Scientist: The starting design is a 72-residue minibinder against the ribonuclease P protein component from Prosthecochloris.

Target: MDDGQPGCCLQKRDILRGRTAVSRLFAEGRSVRSGRVRLVFLERDASVADAGSSPVRAMFVVSKRNVASAVTRNRLKRLMREAYRLERTEVREYSLPGKAGLLDLAFIYAGKKPANISLHMVRRDIRSLLEDLSGRIGAG

Starting binder: NYDYSEEKARKAGIDPDKVKHTIKDDEDGLRFTFNYDESELSPEERRKIKKFISDAIFDYFDLDPEYEEDDQ

A model of the two together, with the target as the first chain:
Amino acid sequence: MDDGQPGCCLQKRDILRGRTAVSRLFAEGRSVRSGRVRLVFLERDASVADAGSSPVRAMFVVSKRNVASAVTRNRLKRLMREAYRLERTEVREYSLPGKAGLLDLAFIYAGKKPANISLHMVRRDIRSLLEDLSGRIGAG
Amino acid sequence: NYDYSEEKARKAGIDPDKVKHTIKDDEDGLRFTFNYDESELSPEERRKIKKFISDAIFDYFDLDPEYEEDDQ
């Protein structure tokens, strides 16, 4: 059963927020790319400030620098969010490297002009990213 | 591939000699590098550098305000 089934949305605890946490992700995280989507990820040790947060948190980014239209940016963010919601079962089974850590993610649209981008296309990219991520976070 | 400017650090109230920073964003990867020695910084300087880092990242991506945390 899908974690976001009620209301068809990710829960608040599944969303990465906060200037400190977001800044740390981009300053310290590593990135990979599949198709039109780039993933930045960071494994973190749990802290008191993270109590109540999901072990895996995600954010969805479409910069004005890459996509000028606000309507298109919002559509792409919704597509990435929905694609992640549908594909994240592979992340739920992650074995974090030998400790009670957390995983922060940012999905960034990095494609060229986004005409005719479909949910299916974004799901394929995000599934590939999550499979790649599984291989990386178990290696240490 | 190149540093955030000294001018931006000065506008943030940071001594540019106390922090070095670069942004690399190409097909090989995305990397923000911020190097500074915390032992040489006062508590206020540390706070300013943390703000500078977050502002640089939020500016670079033009991140939505929804990702700012104001629930705490």
């Amino acid at each position: 059963m899908d974690d976001g089934q009620p209301g068809c949305c990710l829960q608040k605890r599944d969303i990465l927020r906060g200037r400190t946490a977001v800044s740390r992700l981009f300053a310290e995280g590593r990135s990979v790319r599949s198709g039109r989507v780039r993933l930045v990820f960071l494994e973190r040790d749990a802290s008191v400030a993270d109590a109540g947060s999901s072990p895996v948190r995600a954010m969805f980014v479409v910069s004005k620098r890459n996509v000028a239209s606000a309507v298109t940016r919002n559509r792409l963010k919704r597509l990435m969010r929905e694609a992640y919601r549908l594909e994240r079962t592979e992340v739920r089974e992650y074995s974090l490297p030998g400790k009670a850590g957390l995983l922060d993610l940012a999905f960034i649209y990095a494609g060229k002009k986004p005409a005719n981008i479909s949910l299916h296309m974004v799901r394929r990219d995000i599934r590939s990213l999550l499979e790649d991520l599984s291989g990386r976070i178990g290696a240490g | 591939n190149y540093d955030y400017s000294e001018e931006k650090a000065r506008k943030a109230g940071i001594d540019p000699d106390k922090v070095k920073h670069t942004i690399k964003d190409d097909e090989d990867g995305l990397r923000f590098t911020f190097n500074y020695d915390e032992s040489e910084l006062s508590p206020e300087e540390r706070r300013k550098i943390k703000k500078f880092i977050s502002d640089a990242i939020f500016d670079y991506f033009d991140l939505d305000p929804e990702y700012e945390e104001d629930d705490q």

How does it sit?

Colleague: All structures and outcomes here are computer predictions, untested by experiment. The binder's second helix lies against the target's Arg19, Val22, Ser23 and Phe26, while its strands reach Ser31 and Arg38. The acidic tail after that helix runs past the target's Lys64, Lys77 and Arg17.

Scientist: The first trial changes binder Phe58 to Tyr. In the second helix, Phe58 packs against target Arg19 and Val22. Is predicted binding up, down or flat?

Colleague: Flat, so Phe stays. Tyr keeps those contacts, though binder Glu68 stops packing against Arg19. The added hydroxyl seems to offer little.

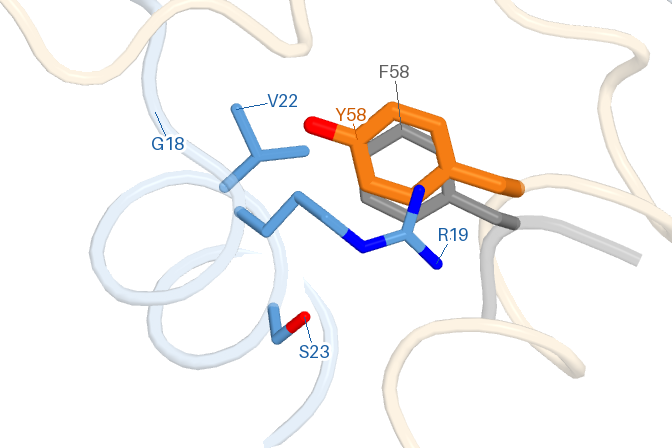
Phe58 to Tyr near target Arg19 and Val22, with the old side chain gray, the new one orange and target residues blue. In every panel, a dashed line is a polar contact in that particular model; the text counts only contacts that most of the models share.

Scientist: Binder Asp62, in the tail, forms a salt bridge with target Lys64. Would Asp62 to Asn be a predicted gain or loss?

Colleague: Neither, and Asp stays. Asn gives up the salt bridge but still rests against Lys64, suggesting that the charge is dispensable.

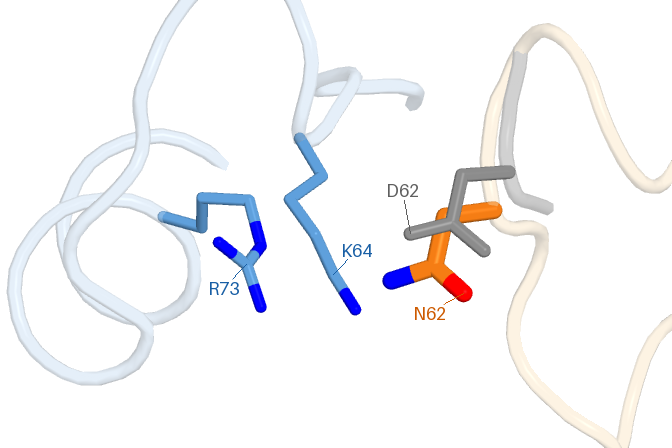
Asp62 to Asn near target Lys64 and Arg73.

Scientist: Next come Phe58 to Leu, Phe61 to His and Glu66 to Asp together. Helical Phe61 contacts target Phe26, Val61 and Ile108, while Glu66 in the tail engages Arg17 and Arg81. Tell me if this compromises predicted binding.

Colleague: Yes, severely, and all are dropped. No reliable binding arrangement emerges. A polar His may suit that hydrophobic patch poorly, but any of the mutations could be responsible.

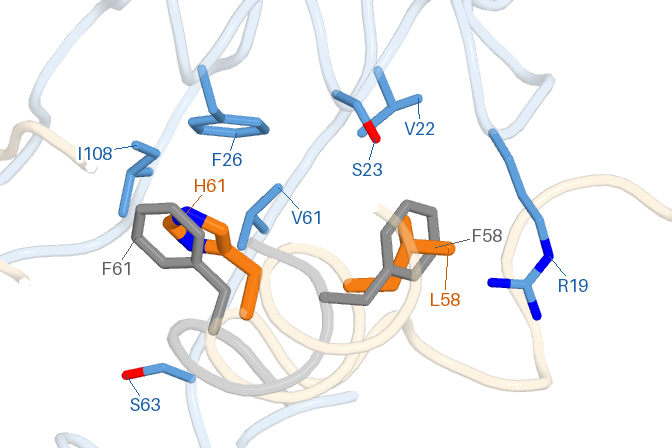
Phe61 to His and Phe58 to Leu near target Arg19, Val22, Phe26 and Val61.

Scientist: Binder Ile57 sits on the helix against target Ser23 and Phe26. Does Ile57 to Met leave predicted binding intact?

Colleague: No, it impairs it, so Ile stays. The binder's placement becomes uncertain. Perhaps compact, branched Ile fits this surface better than long, flexible Met.

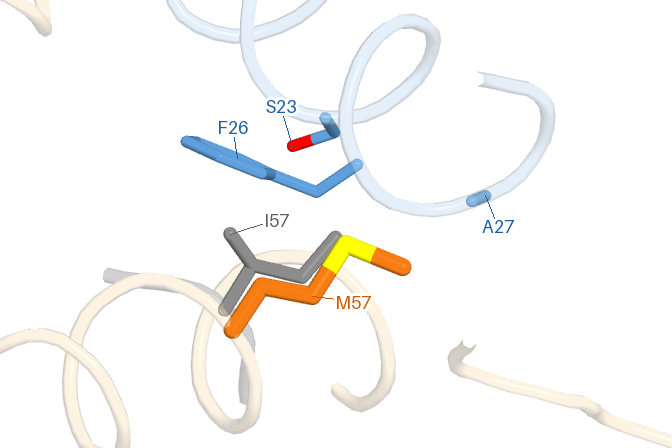
Ile57 to Met near target Ser23, Phe26 and Ala27.

Scientist: Now binder Phe61 to Leu, at the patch formed by target Phe26, Val61 and Ile108. Which way is affinity expected to shift?

Colleague: Upward, making this the best design so far. Leu retains Phe26 and Val61 but loses Ile108. Binder Asp62 now touches Ser63 and hydrogen-bonds to the Lys64 backbone, and Asp71 reaches Arg17, although Leu30 loses its backbone bond to Ser31. A smaller hydrophobic residue may let the neighboring tail settle closer.

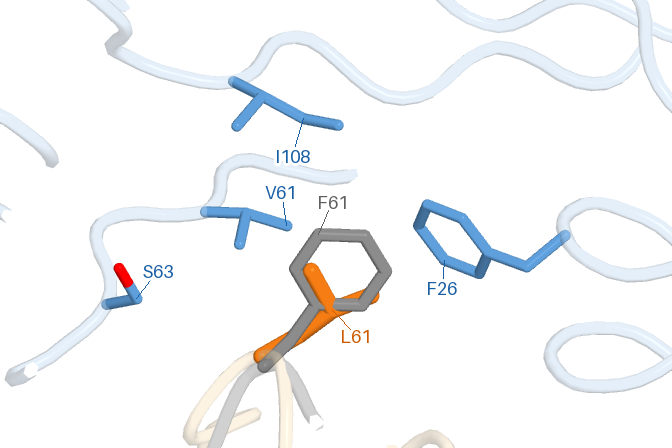
Phe61 to Leu near target Phe26, Val61 and Ile108.

Scientist: With binder Asp62 now against target Ser63 and Lys64, give me a call on Asp62 to Gly: keep, cut or indifferent?

Colleague: Cut; predicted binding worsens. Gly makes no lasting contact, and binder Leu61 loses target Val61. Since Asn was tolerated earlier, having a side chain here probably matters more than its charge. Gly may also loosen the backbone.

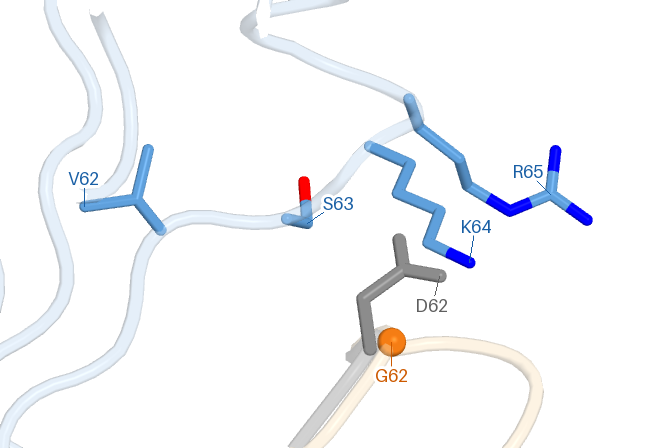
Asp62 to Gly near target Ser63, Lys64 and Arg65.

Scientist: Binder Lys48, on the second helix, has no stable target contact. Predicted binding after Lys48 to Arg: up, down or flat?

Colleague: Flat, and Lys stays. Arg preserves the charge and also makes no lasting contact. Binder Asp71 loses target Arg17, at no apparent cost.

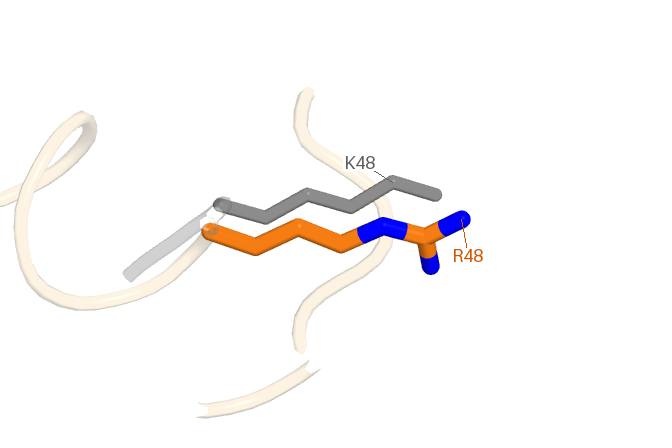
Lys48 to Arg, with no target residue close enough to draw.

Scientist: This trial combines Tyr4 to Arg, Glu27 to Pro and Ser54 to Ala. Tyr4, in the first helix, makes no stable contact, loop residue Glu27 grazes target Arg38, and helical Ser54 hydrogen-bonds to Arg19. A predicted gain or loss?

Colleague: Neither, so none is kept. Arg4 stays off the interface, Pro27 brushes target Arg33 and Arg38, and Ala54 packs against Arg19. Serine's hydrogen bonding looks expendable, unless the other mutations compensate.

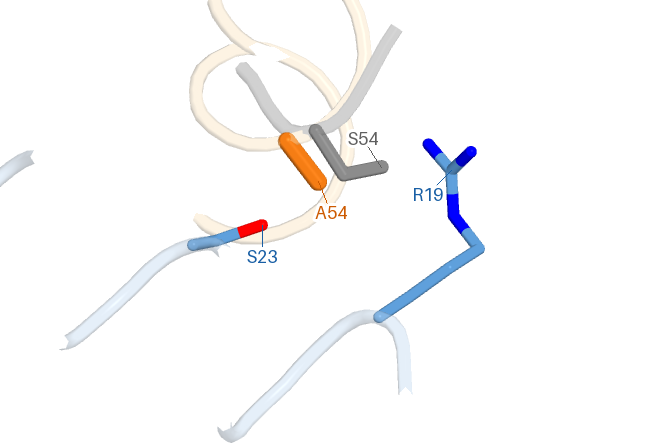
Ser54 to Ala near target Arg19 and Ser23.

Scientist: Binder Asp70, near the tail's end, only skims target Gly18. Does Asp70 to Glu compromise predicted binding?

Colleague: No, it is about the same, and Asp stays. The longer Glu reaches Gly18 properly. Binder Leu30 regains its bond to Ser31 while Asp71 loses Arg17, with no net benefit.

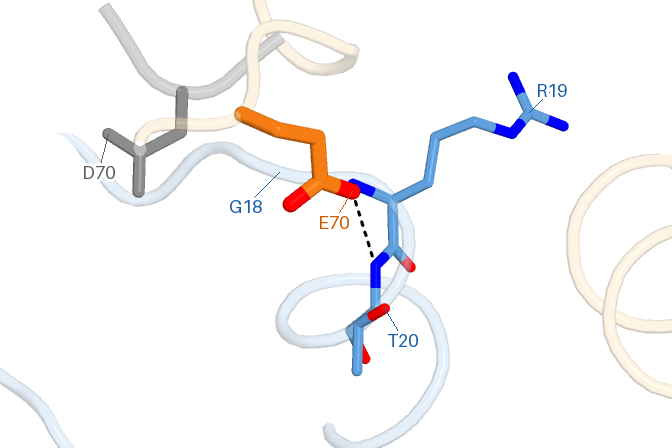
Asp70 to Glu near target Gly18, Arg19 and Thr20.

Scientist: Binder Tyr60, late in the helix, lies against target Arg65 and hydrogen-bonds to it through the backbone. Does Tyr60 to Gln leave predicted binding intact?

Colleague: No, it impairs it, so Tyr stays. Gln loses Arg65 and merely brushes Ser63. Binder Asp25 and Glu27 find new contacts, but Asp26 loses Arg38, Leu30 loses Phe26 and Leu61 loses Val61. Tyrosine's particular fit against the arginine may help position the binder.

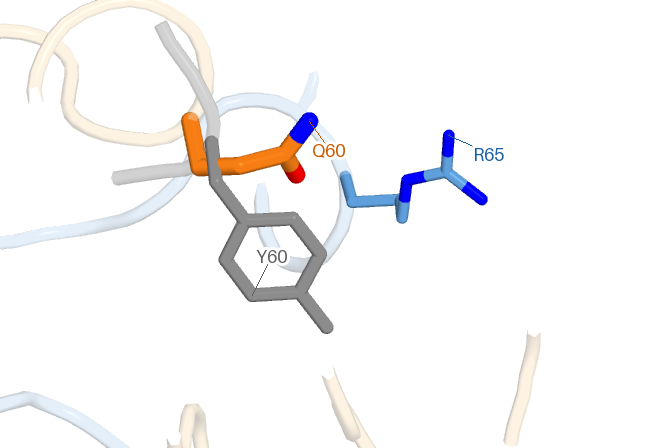
Tyr60 to Gln near target Arg65.

Scientist: Now Leu30 to Val, Asp64 to Tyr and Tyr67 to Trp. Strand residue Leu30 contacts target Phe26 and Arg38. In the tail, Asp64 pairs with Lys77, while Tyr67 packs against Ile15 and Met59 and hydrogen-bonds to the Gly18 and Phe60 backbones. Which way should affinity shift?

Colleague: Sharply downward in the prediction, and all are discarded. The complex has no dependable arrangement. Tyr cannot make the salt bridge, Trp is bulkier and Val has less reach, but their effects cannot be separated.

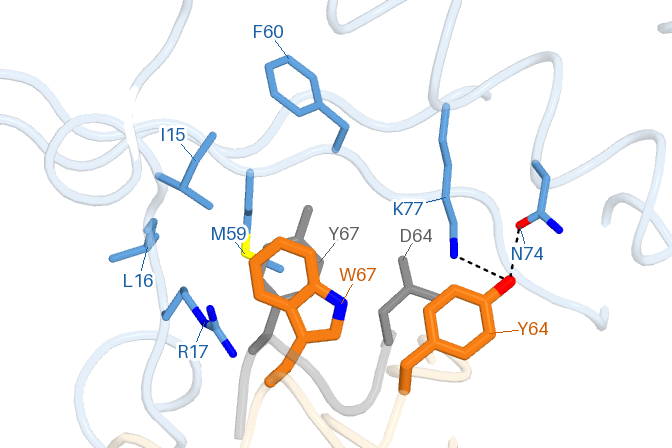
Tyr67 to Trp and Asp64 to Tyr near target Ile15, Met59, Phe60 and Lys77.

Scientist: Next are His21 to Leu, Gly29 to Glu and Ser54 to Ala. On the binder's strands, His21 has no stable contact and Gly29 grazes target Ser31 and Arg38. Ser54 hydrogen-bonds to Arg19. Keep, cut or indifferent?

Colleague: Keep; predicted binding improves, and all three enter the best design so far. Leu21 stays off the interface, Glu29 grazes the same residues, and Ala54 brushes Arg19 and Ser23. Binder Phe34 gains Ala27 and Glu66 forms a salt bridge with Arg17, while Leu30 loses Phe26 and Leu61 loses Val61. Ala favors helices and Glu suits a basic surface, but no single mutation can take the credit.

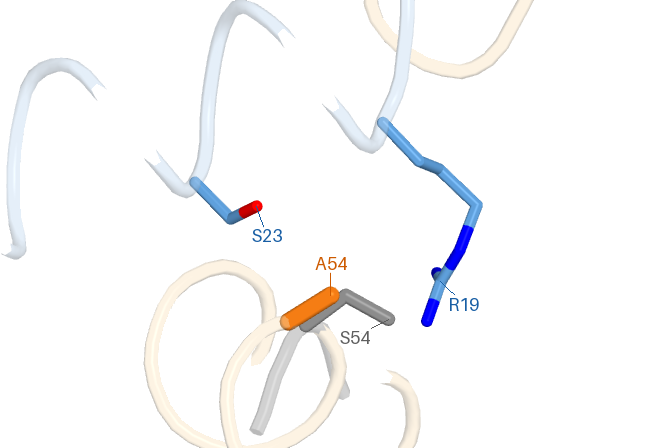
Ser54 to Ala near target Arg19 and Ser23.

Scientist: Binder Ile14 lies in a loop without steady target contact. Is predicted binding after Ile14 to Leu up, down or flat?

Colleague: Up, so Leu joins the best design so far. It makes no lasting contact either, so the interface doesn't explain the gain. It might help the binder's own fold.

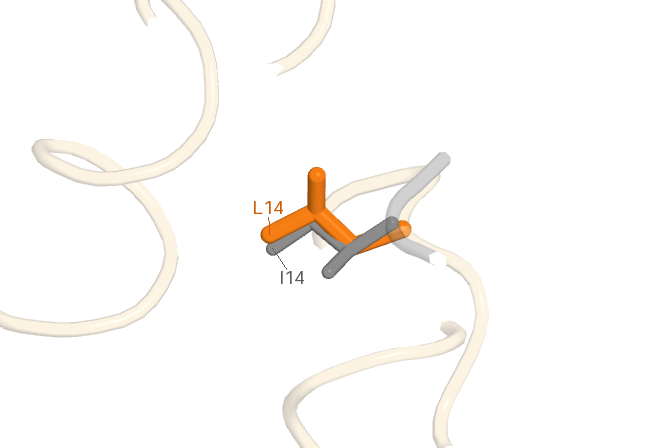
Ile14 to Leu, with no target residue close enough to draw.

Scientist: Consider Asp26 to Asn, Lys51 to Arg and Phe58 to Tyr together. Strand residue Asp26 bonds through its backbone to target Arg38. On the helix, Lys51 grazes Arg19, and Phe58 contacts Arg19 and Val22. A predicted gain or loss?

Colleague: A loss, so none carries forward. Each replacement keeps the same contacts, leaving the cause unclear. Tyr58 alone was neutral earlier, so losing a negative charge near Arg38 or placing Arg near Arg19 might contribute.

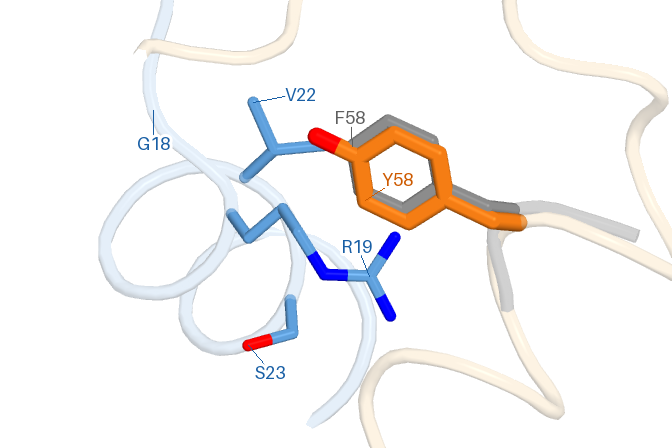
Phe58 to Tyr near target Arg19, Val22 and Ser23.

Scientist: Binder Leu61 now rests against target Phe26. Tell me if Leu61 to Tyr compromises predicted binding.

Colleague: Yes, badly, and Leu stays. Tyr reaches Phe26, Val61 and Ile108, as Phe did, but binder Phe34 loses Ala27 and Asp62 loses Ser63. Its bulk may displace the binder, and its hydroxyl may be poorly accommodated in this hydrophobic patch.

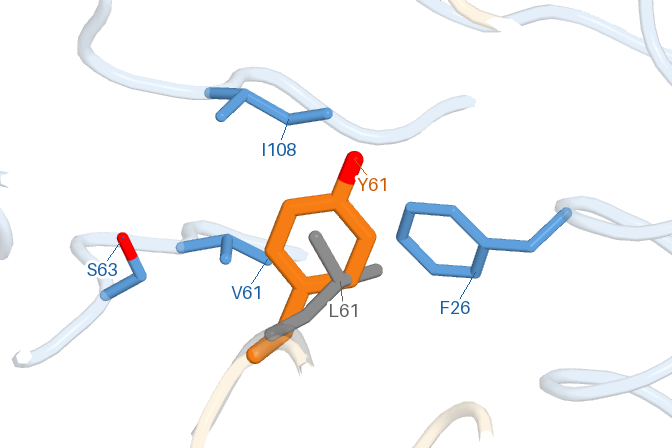
Leu61 to Tyr near target Phe26, Val61 and Ile108.

Scientist: Binder Glu40 is a loop residue with no stable target contact. Does Glu40 to Leu leave predicted binding intact?

Colleague: Yes, essentially untouched, and Glu stays. Leu also remains off the interface, which probably explains the indifference.

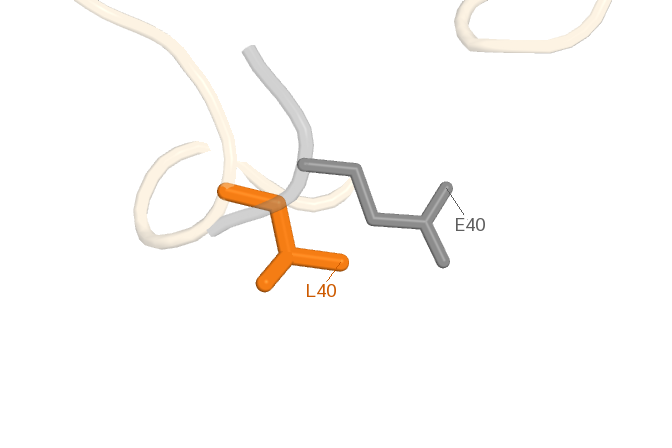
Glu40 to Leu, with no target residue close enough to draw.

Scientist: Binder Glu68, in the tail, packs against target Arg19 and forms a salt bridge with it. Predict how Glu68 to Arg shifts affinity.

Colleague: Downward; affinity likely drops, so Glu stays. Arg68 makes a backbone hydrogen bond with Arg19, but its positive charge sits close by, as that of binder Lys51 now does. Repulsion probably replaces attraction.

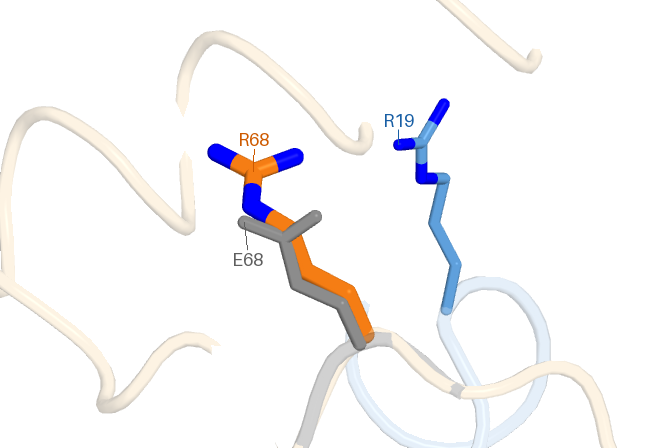
Glu68 to Arg near target Arg19.

Scientist: Binder Tyr60 still packs against and bonds to target Arg65. Your call on Tyr60 to Phe: keep, cut or indifferent?

Colleague: Cut; predicted binding worsens. Phe preserves both the packing and the backbone bond, so the contacts don't explain it. With Gln also worse, the ring and hydroxyl may both matter.

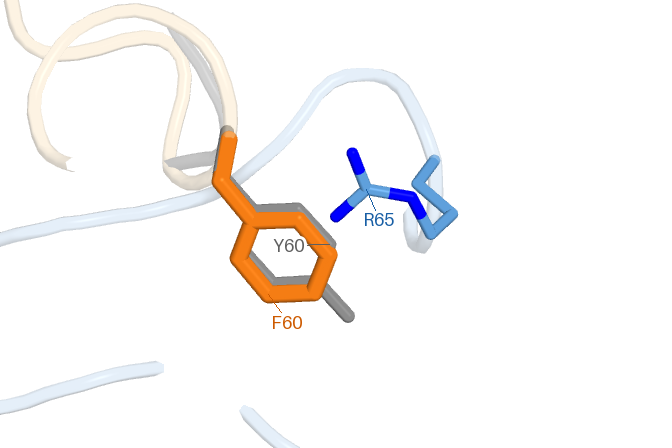
Tyr60 to Phe near target Arg65.

Scientist: Which design is best overall?

Colleague: The one carrying Ile14 to Leu, His21 to Leu, Gly29 to Glu, Ser54 to Ala and Phe61 to Leu. It is predicted to bind far better than the start, with a confidently modelled interface.

Final binder: NYDYSEEKARKAGLDPDKVKLTIKDDEDELRFTFNYDESELSPEERRKIKKFIADAIFDYLDLDPEYEEDDQ

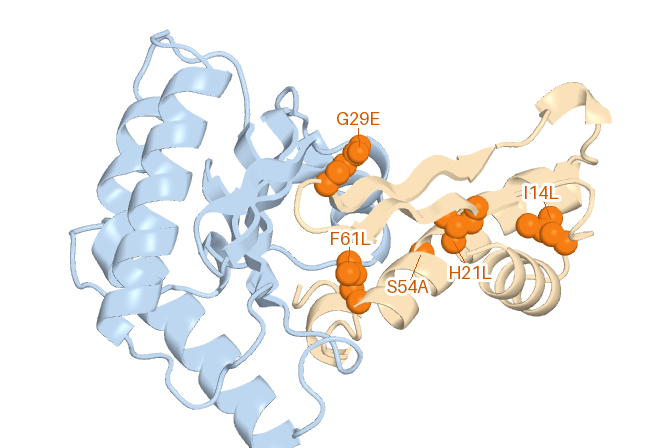
The final complex, with the target pale blue, the binder pale orange and side chains that differ from the start as orange spheres.

Scientist: What does this target want from a binder?

Colleague: The predictions favor a hydrophobic center with acidic flanks. Binder Phe32, Ile57 and Leu61 cover target Phe26, with Leu preferred to Phe or Tyr at 61. Position 58 takes Phe or Tyr against Arg19 and Val22, and position 60 favors Tyr against Arg65. Binder Leu63 and Tyr67 cover Met59, while backbone bonds from Asp26, Glu27 and Leu30 hold Arg38, Arg33 and Ser31.

Around these, binder Asp55 and Glu68 pair with Arg19, Asp64 with Lys77 and Glu66 with Arg17, though only Glu68 was changed alone. Position 62 appears to need a side chain such as Asp or Asn. The predictions argue against Met at 57, Gln or Phe at 60, Tyr at 61, Gly at 62 and a positive charge at 68.